Student: A tyrosine sits midway along a strand of our target, a bacterial GIY-YIG domain-containing protein, with hydrophobic residues before it and glutamates just beyond. How does a nanobody fit there?

The target sequence is: MHYVYILLNEAKTRTYTGVSDDIEKRLKEHNEGKVKSSRHYRPYRVIYTEEFQTLSEARQKERFYKSTTGRRRLKEILAGSILPTDKILI

The starting nanobody is: EVQLVESGGGLVQPGGSLRLSCAASGFTLWLYQMSWVRQAPGKGLEWIGRIYLIEFIEYNPSLQSLVTISRDNSKNTLYLQMNSLRAEDTATYYCARDHGANNGLAYWGQGTTVTVSS

Computed backbone of the complex, before any changes:
Amino acid sequence: MHYVYILLNEAKTRTYTGVSDDIEKRLKEHNEGKVKSSRHYRPYRVIYTEEFQTLSEARQKERFYKSTTGRRRLKEILAGSILPTDKILI
Amino acid sequence: EVQLVESGGGLVQPGGSLRLSCAASGFTLWLYQMSWVRQAPGKGLEWIGRIYLIEFIEYNPSLQSLVTISRDNSKNTLYLQMNSLRAEDTATYYCARDHGANNGLAYWGQGTTVTVSS
């Protein structure tokens, strides 16, 4: 299984969208500072996940959620109240 | 291995209350969306509700007044509280790991049967 995952930092100023086959391990890597693009905004929590059978599907959905339209769709899915509107994504 | 085990079903009188449990093993429950669904005998699946990682909960509007979903992260367990039960609530109740908004449900439990009868 391949997962699209979305992180929100504790300060609620940054989100991170990625793909992994092991969300728990990947979250730990982010919070241990092993991911350069996210290390300065730690710590993070996972706020959304989506499962796919193929990496290609997961990568396609990752690109969607990084777009302006995809971020709006995520706000609708999550009832909108916690995602930073128009915040810079990593 | 990913495993979900529902428990707490049984025979209850009309108007009664019941709390179902869903014990998760092989994964951290609060890293995924989770859903409760039910299937009455001879009927299709009915979605009850979904709990998000942020503890926001979305309910089937037709069931919203009868049910409450909660989660205890320290026990890796999901709960379904049901109140004012009627004969029509007789069903097998399942918890499931949610694929996300467009992909349905994955990793189903075996279910726990609730029978509402006098």
């Amino acid at each position: 299984m391949h997962y699209v995952y979305i992180l929100l930092n504790e300060a609620k100023t940054r989100t991170y969208t990625g793909v992994s086959d092991d969300i728990e391990k990947r979250l730990k890597e982010h919070n241990e500072g092993k991911v350069k693009s996210s290390r300065h905004y730690r710590p993070y929590r996972v706020i959304y996940t989506e499962e796919f059978q193929t990496l290609s599907e997961a990568r396609q959905k990752e690109r969607f959620y990084k777009s302006t339209t995809g971020r709006r769709r995520l706000k609708e899915i999550l009832a909108g109240s916690i995602l930073p509107t128009d915040k810079i994504l990593i | 291995e990913v495993q979900l085990v529902e428990s707490g079903g049984g025979l209850v009188q009309p108007g009664g209350s019941l709390r179902l449990s869903c014990a998760a093993s092989g994964f951290t429950l609060w890293l995924y969306q989770m859903s409760w669904v039910r299937q009455a005998p001879g009927k299709g699946l009915e979605w009850i509700g979904r709990i998000y990682l942020i503890e926001f909960i979305e309910y089937n509007p037709s069931l919203q007044s009868l049910v409450t979903i909660s989660r205890d992260n320290s026990k890796n367990t999901l709960y379904l509280q049901m109140n004012s039960l009627r004969a029509e609530d007789t069903a097998t109740y399942y918890c499931a790991r949610d694929h996300g908004a467009n992909n349905g449900l994955a990793y189903w439990g075996q279910g726990t049967t609730v029978t509402v009868s006098s």

Tutor: That tyrosine is target Y48, and all three binding loops, the CDRs, reach it. Every structure and outcome here comes from comparing computed models, not from measurement.

Student: The first step is I54→L/R97→K. In CDR2, I54 touches target I47; in CDR3, R97 hydrogen-bonds to target Y3 and forms a salt bridge with E51.

Tutor: The pair is predicted to be advantageous and is carried forward. L54 reaches target R45, I47 and I82, while K97 keeps the Y3 bond without the salt bridge. Leucine's shape may fit better, though neither mutation is isolated.

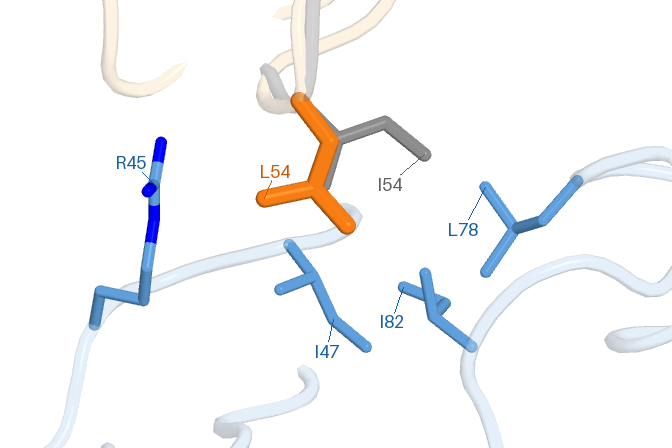
Binder I54→L near target R45, I47, L78 and I82, with the old side chain gray, the new orange and the target blue. In every panel, a dashed line is a polar contact in that particular model; the text goes by what most predictions agree on, which may be fewer bonds.

Student: What about Q33→I/K97→R? In CDR1, Q33 lies against target Y48 and hydrogen-bonds to the T49 backbone; K97 contacts target Y3.

Tutor: That is computed to be strongly unfavorable, so it is dropped. No reliable pose emerges. The starting design accommodates arginine, so suspicion falls on isoleucine, whose side chain cannot hydrogen-bond.

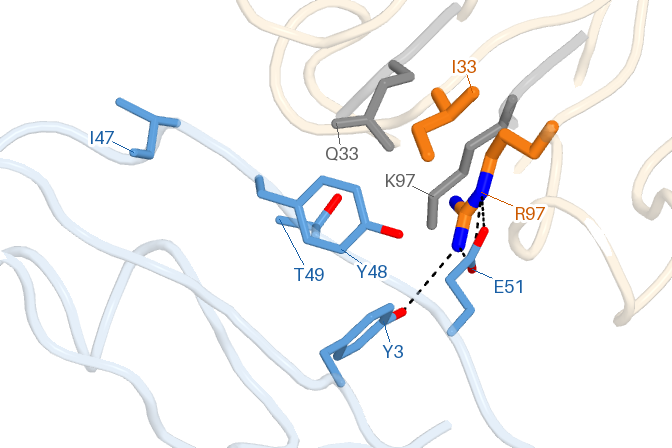
Binder Q33→I/K97→R with target Y3, Y48, T49 and E51.

Student: And Y32→F/H99→R? Y32 rests on target Y3 and I23, while H99 lies against target E51, paired backbone to backbone.

Tutor: These are computed to be favorable and join the best design so far. F32 keeps the packing, so the hydroxyl seems dispensable. R99 preserves the backbone bond and adds a salt bridge to E51, which may help.

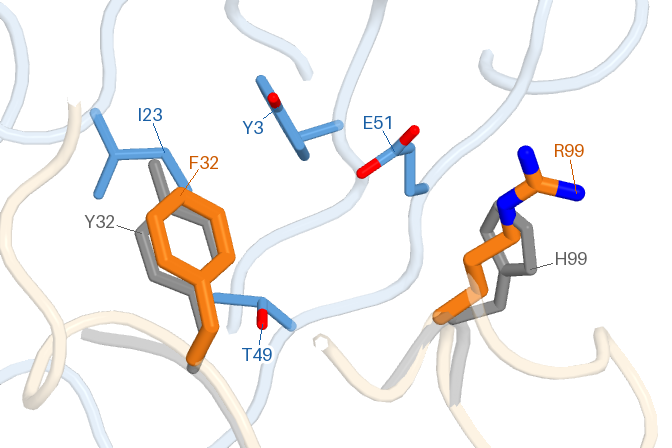
Binder Y32→F/H99→R with target Y3, I23, T49 and E51.

Student: Next comes Q33→N/N102→W. Q33 holds target Y48 and T49, and N102 in CDR3 grazes target R73.

Tutor: The prediction is severely damaging, and the binder's placement becomes uncertain. Asparagine may be too short to reach the T49 backbone, or tryptophan too bulky. Neither stays.

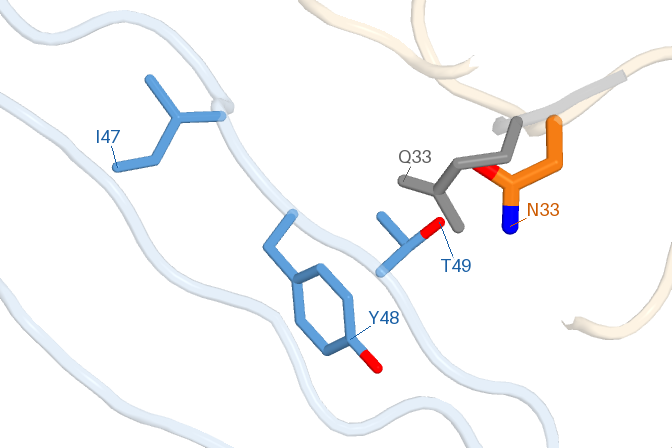
Binder Q33→N beside target I47, Y48 and T49.

Student: How about T28→K/G100→Q? T28 in CDR1 hydrogen-bonds to target E24; G100 only brushes target Y48, T49 and E50.

Tutor: They are predicted to be tolerated, with no real change, and are not adopted. K28 touches E24 and Q100 meets Y48 and E50, but binder A101 loses target Y48 and I77, and binder Y52 loses L78. Gains and losses may cancel.

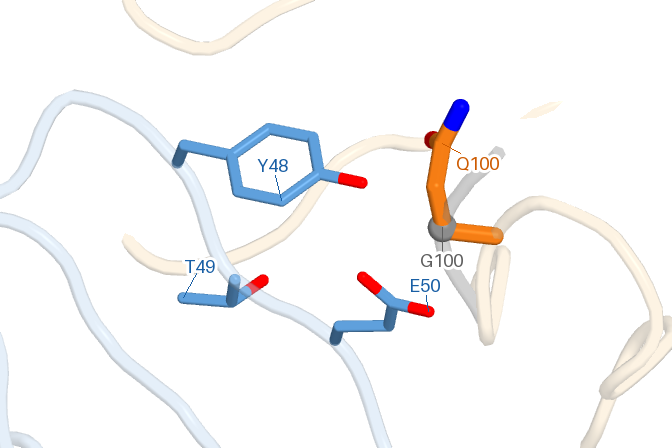
Binder G100→Q beside target Y48, T49 and E50.

Student: What does L31→N/Y52→L do? L31 sits against target E24 and V46, and Y52 against target Y48 and L78.

Tutor: It is computed to be highly unfavorable and is discarded. Without a dependable pose, I can only infer that a polar residue at 31, a missing ring at 52, or both spoil hydrophobic packing.

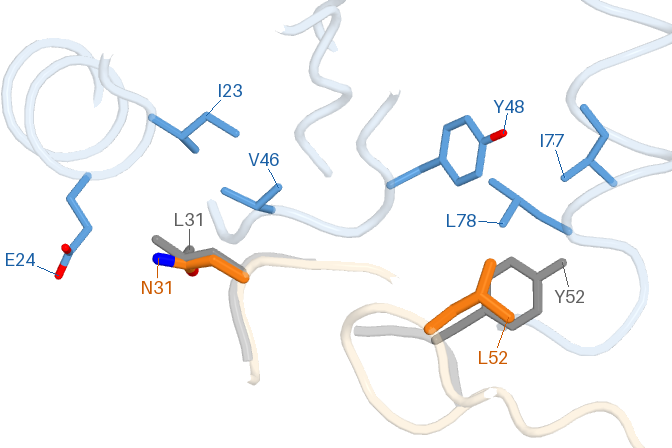
Binder L31→N/Y52→L laid onto the earlier design's pose, with target E24, V46, Y48 and L78.

Student: Then L31→F/K97→R? L31 has those same neighbors, and K97 now engages both target Y3 and E51.

Tutor: This step is predicted to be advantageous, and both mutations stay. F31 spans target I23, E24, L27 and V46, and its backbone hydrogen-bonds to T49. R97 repeats lysine's contacts, so the ring filling space between helix and strand is the likelier explanation.

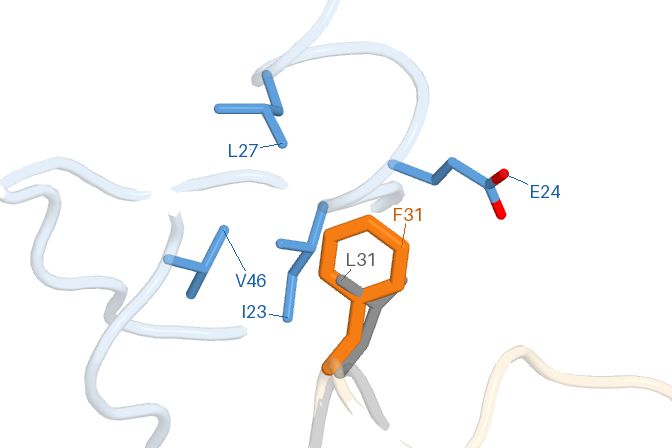
Binder L31→F among target I23, E24, L27 and V46.

Student: Consider G100→Q/L105→M. G100 skims the target strand, and L105 in CDR3 has no lasting target contact.

Tutor: The computed result is unfavorable, so neither is kept. Q100 hydrogen-bonds to target Y48, while M105 makes no stable contact. Despite new bonds elsewhere, binder A101 again loses its backbone bond to Y48, suggesting that glutamine disturbs the loop.

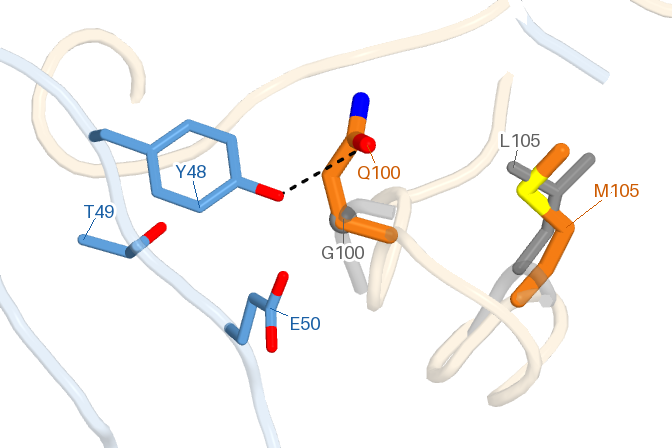
Binder G100→Q/L105→M with target Y48, T49 and E50.

Student: And F31→L/N103→F? F31 lies between the target's helix and strand; N103 lightly touches target E50, E51 and F52.

Tutor: This is predicted to be damaging and is set aside. F103 rests on E50, while L31 keeps target E24, V46 and T49 but gives up I23 and L27. That fits a preference for the larger ring at 31.

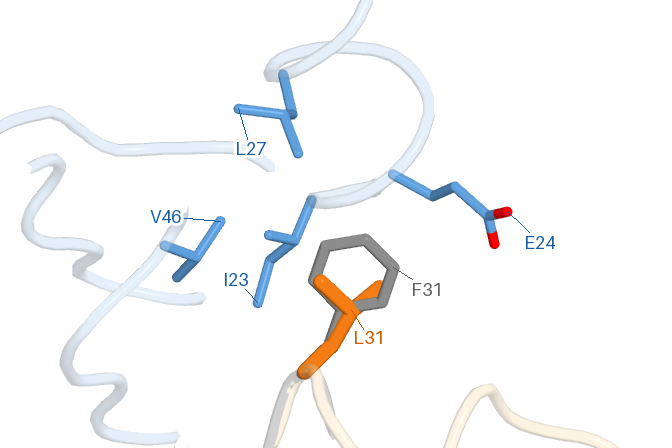
Binder F31→L among target I23, E24, L27 and V46.

Student: What of T28→R/A101→M? T28 bonds to target E24, and the A101 backbone to target Y48.

Tutor: Predicted to be tolerated but neutral, they leave the best design so far unchanged. R28 forms a salt bridge with E24, and M101 keeps the backbone bond while reaching target R73 and I77. Binder Y52 loses target L78, perhaps offsetting those gains.

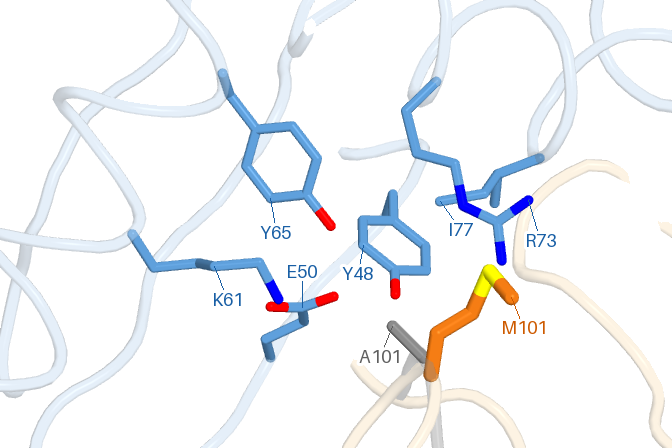
Binder A101→M near target Y48, R73 and I77.

Student: Now Q33→Y/F56→N. Q33 contacts target Y48 and T49; F56 in CDR2 has no consistent partner.

Tutor: These are computed to be very unfavorable and are rejected. Y33 still touches Y48 but lacks the T49 bond, and N56 finds no partner. The pose shifts, pulling binder F32 off target I23 and binder Y52 off Y48 and L78. Glutamine's bond may help hold the binder in register.

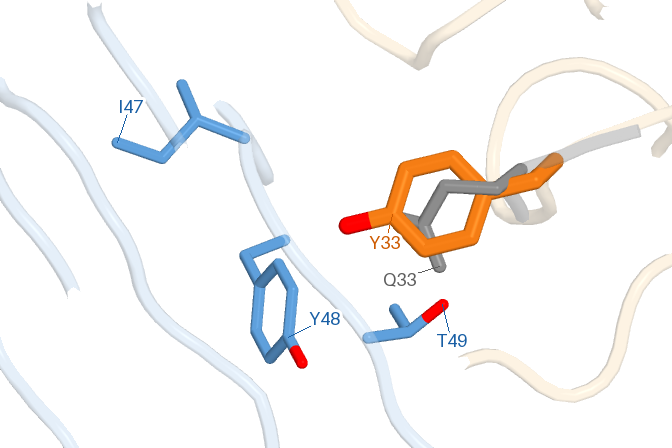
Binder Q33→Y beside target I47, Y48 and T49.

Student: How does L53→A/R97→L fare? L53 in CDR2 covers target V46, I47 and Y48; R97 engages target Y3 and E51.

Tutor: It is predicted to be damaging and is not retained. A53 gains a backbone bond to target R45 but no longer reaches Y48, and L97 loses both partners. Reduced hydrophobic cover and the missing charge could each contribute.

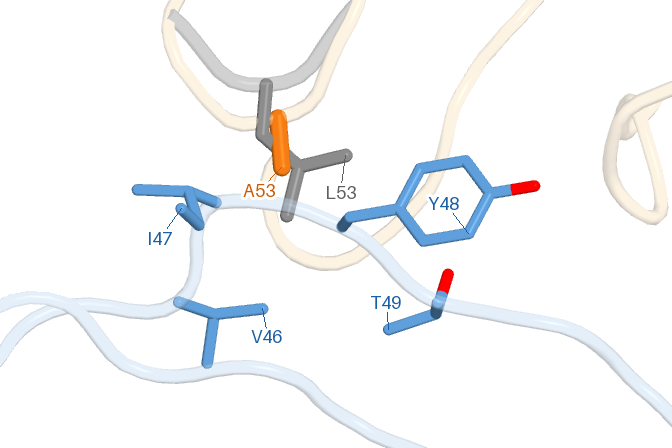
Binder L53→A beside target V46, I47, Y48 and T49.

Student: And F32→V/A101→Y? F32 leans on target Y3 and I23; A101 has its backbone bond to target Y48.

Tutor: The computed effect is strongly unfavorable, so both go. Y101 keeps that bond and adds target R73 and I77, but V32 merely grazes target T49, and binder T28 loses its bond to E24. Valine is probably too small to replace the ring.

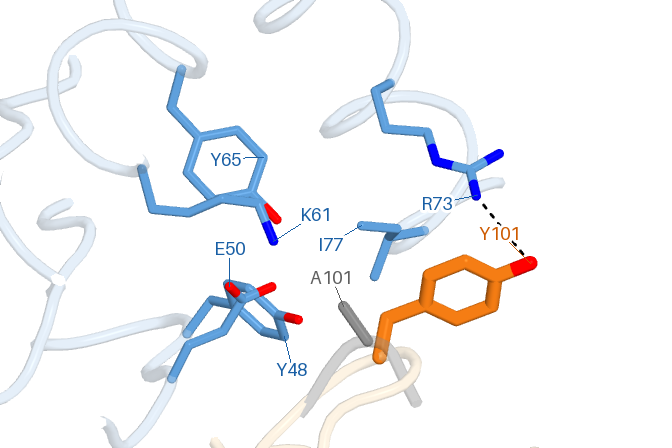
Binder A101→Y near target Y48, R73 and I77.

Student: What happens with R97→W/N103→D? R97 pairs with target Y3 and E51, and N103 sits loosely by target E50, E51 and F52.

Tutor: They are predicted to be severely damaging and are dropped. There is no trustworthy pose to inspect, but removing a positive charge and adding a negative one near glutamates plausibly causes repulsion. Tryptophan may also crowd the site.

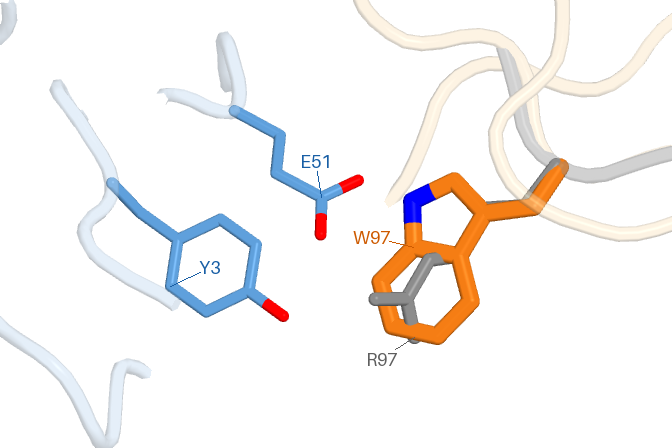
Binder R97→W with target Y3 and E51.

Student: Then T28→K/N102→D? T28 hydrogen-bonds to target E24, and N102 just reaches target R73.

Tutor: This is computed to be favorable and becomes the best design so far. K28 forms a salt bridge with E24, D102 forms one with R73, and binder Y107 gains a hydrogen bond to target E51. Earlier pairs with a positive residue at 28 make no difference, which hints at D102 without isolating it.

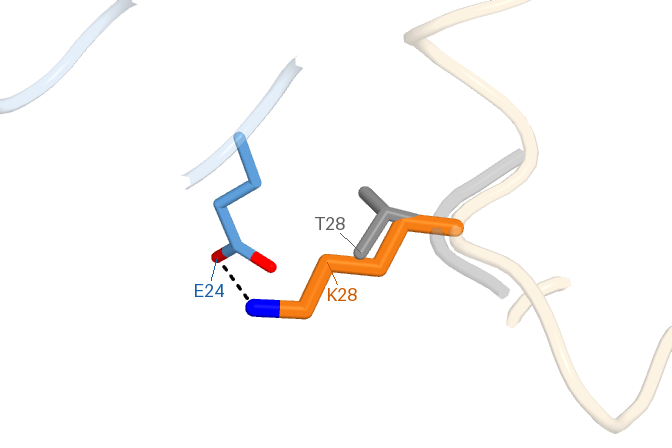
Binder T28→K beside target E24.

Student: What about F32→R/Y107→H? F32 touches target Y3 and I23, and Y107 in CDR3 has that E51 bond.

Tutor: A heavily damaging effect is predicted, so neither is adopted. R32 bonds to Y3 and E51 but leaves I23, H107 loses contact, and binder R97 loses its Y3 bond. The arginines may compete, and binder D102 also ends up near the like-charged target E50.

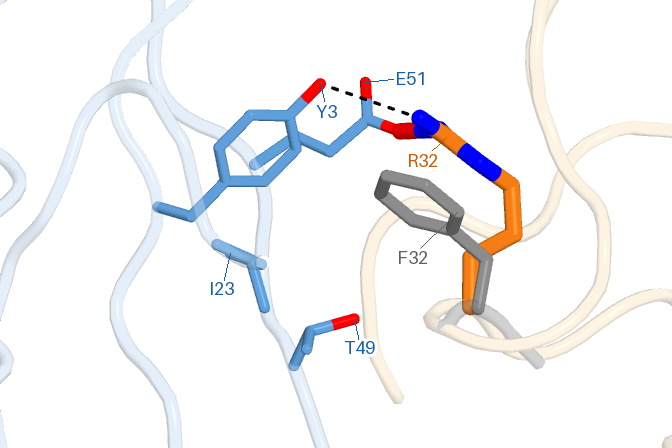
Binder F32→R with target Y3, I23, T49 and E51.

Student: And R99→Y/G100→R? R99 pairs with the backbone of target E51, while G100 lies lightly along target Y48 to E50.

Tutor: That is computed to be highly unfavorable and is discarded. Y99 has no lasting contact, and R100 only brushes E50 and E51. Binder R97 loses its Y3 bond and A101 loses target Y48 and I77, suggesting that CDR3 no longer settles against the strand.

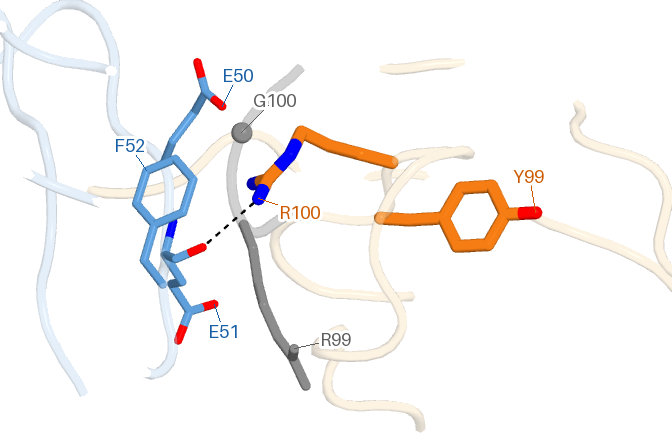
Binder R99→Y/G100→R, with the old binder laid onto the new pose, near target E50, E51 and F52.

Student: Which design comes out best overall?

Tutor: The one carrying T28→K/L31→F/Y32→F/I54→L/H99→R/N102→D, with position 97 back to arginine. It is computed to be far more favorable than the start, with a confidently modelled interface.

Its sequence is: EVQLVESGGGLVQPGGSLRLSCAASGFKLWFFQMSWVRQAPGKGLEWIGRIYLLEFIEYNPSLQSLVTISRDNSKNTLYLQMNSLRAEDTATYYCARDRGADNGLAYWGQGTTVTVSS

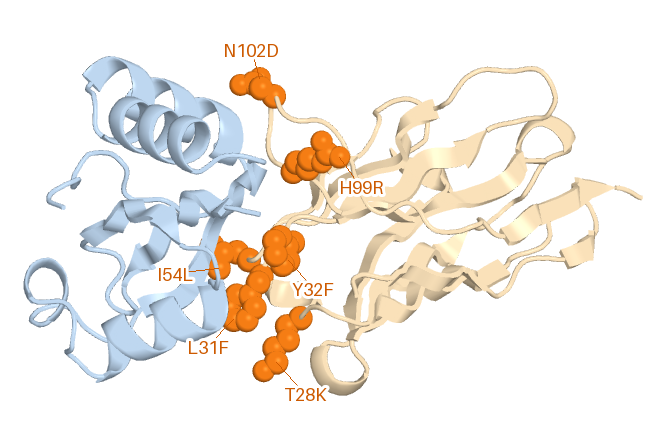
The whole final complex, with the target pale blue, the binder pale orange and side chains that differ from the start as orange spheres.

Student: So what does this target want from a binder?

Tutor: The predictions favor hydrophobic cover, hydrogen bonds along the strand and complementary charges around it, although paired mutations leave individual contributions uncertain. Aromatic rings at binder 31 and 32 cover target Y3, I23, L27 and V46. Leucines at 53 and 54 lie over target R45 to Y48, and binder Y52 meets I77 and L78.

Along the strand, they favor glutamine at binder 33 for the target T49 backbone, and backbone bonds from binder 99 and 101 to target E51 and Y48, with glycine between them. For charge, they favor positive residues at binder 28 and 97 facing target E24 and E51, and aspartate at 102 facing target R73.

They argue against replacing binder Q33, shrinking 31, 32 or 53, putting a charge at 32, enlarging G100 or removing the positive charge at 97. New contacts seem to bring little when they displace those already holding the loops in place.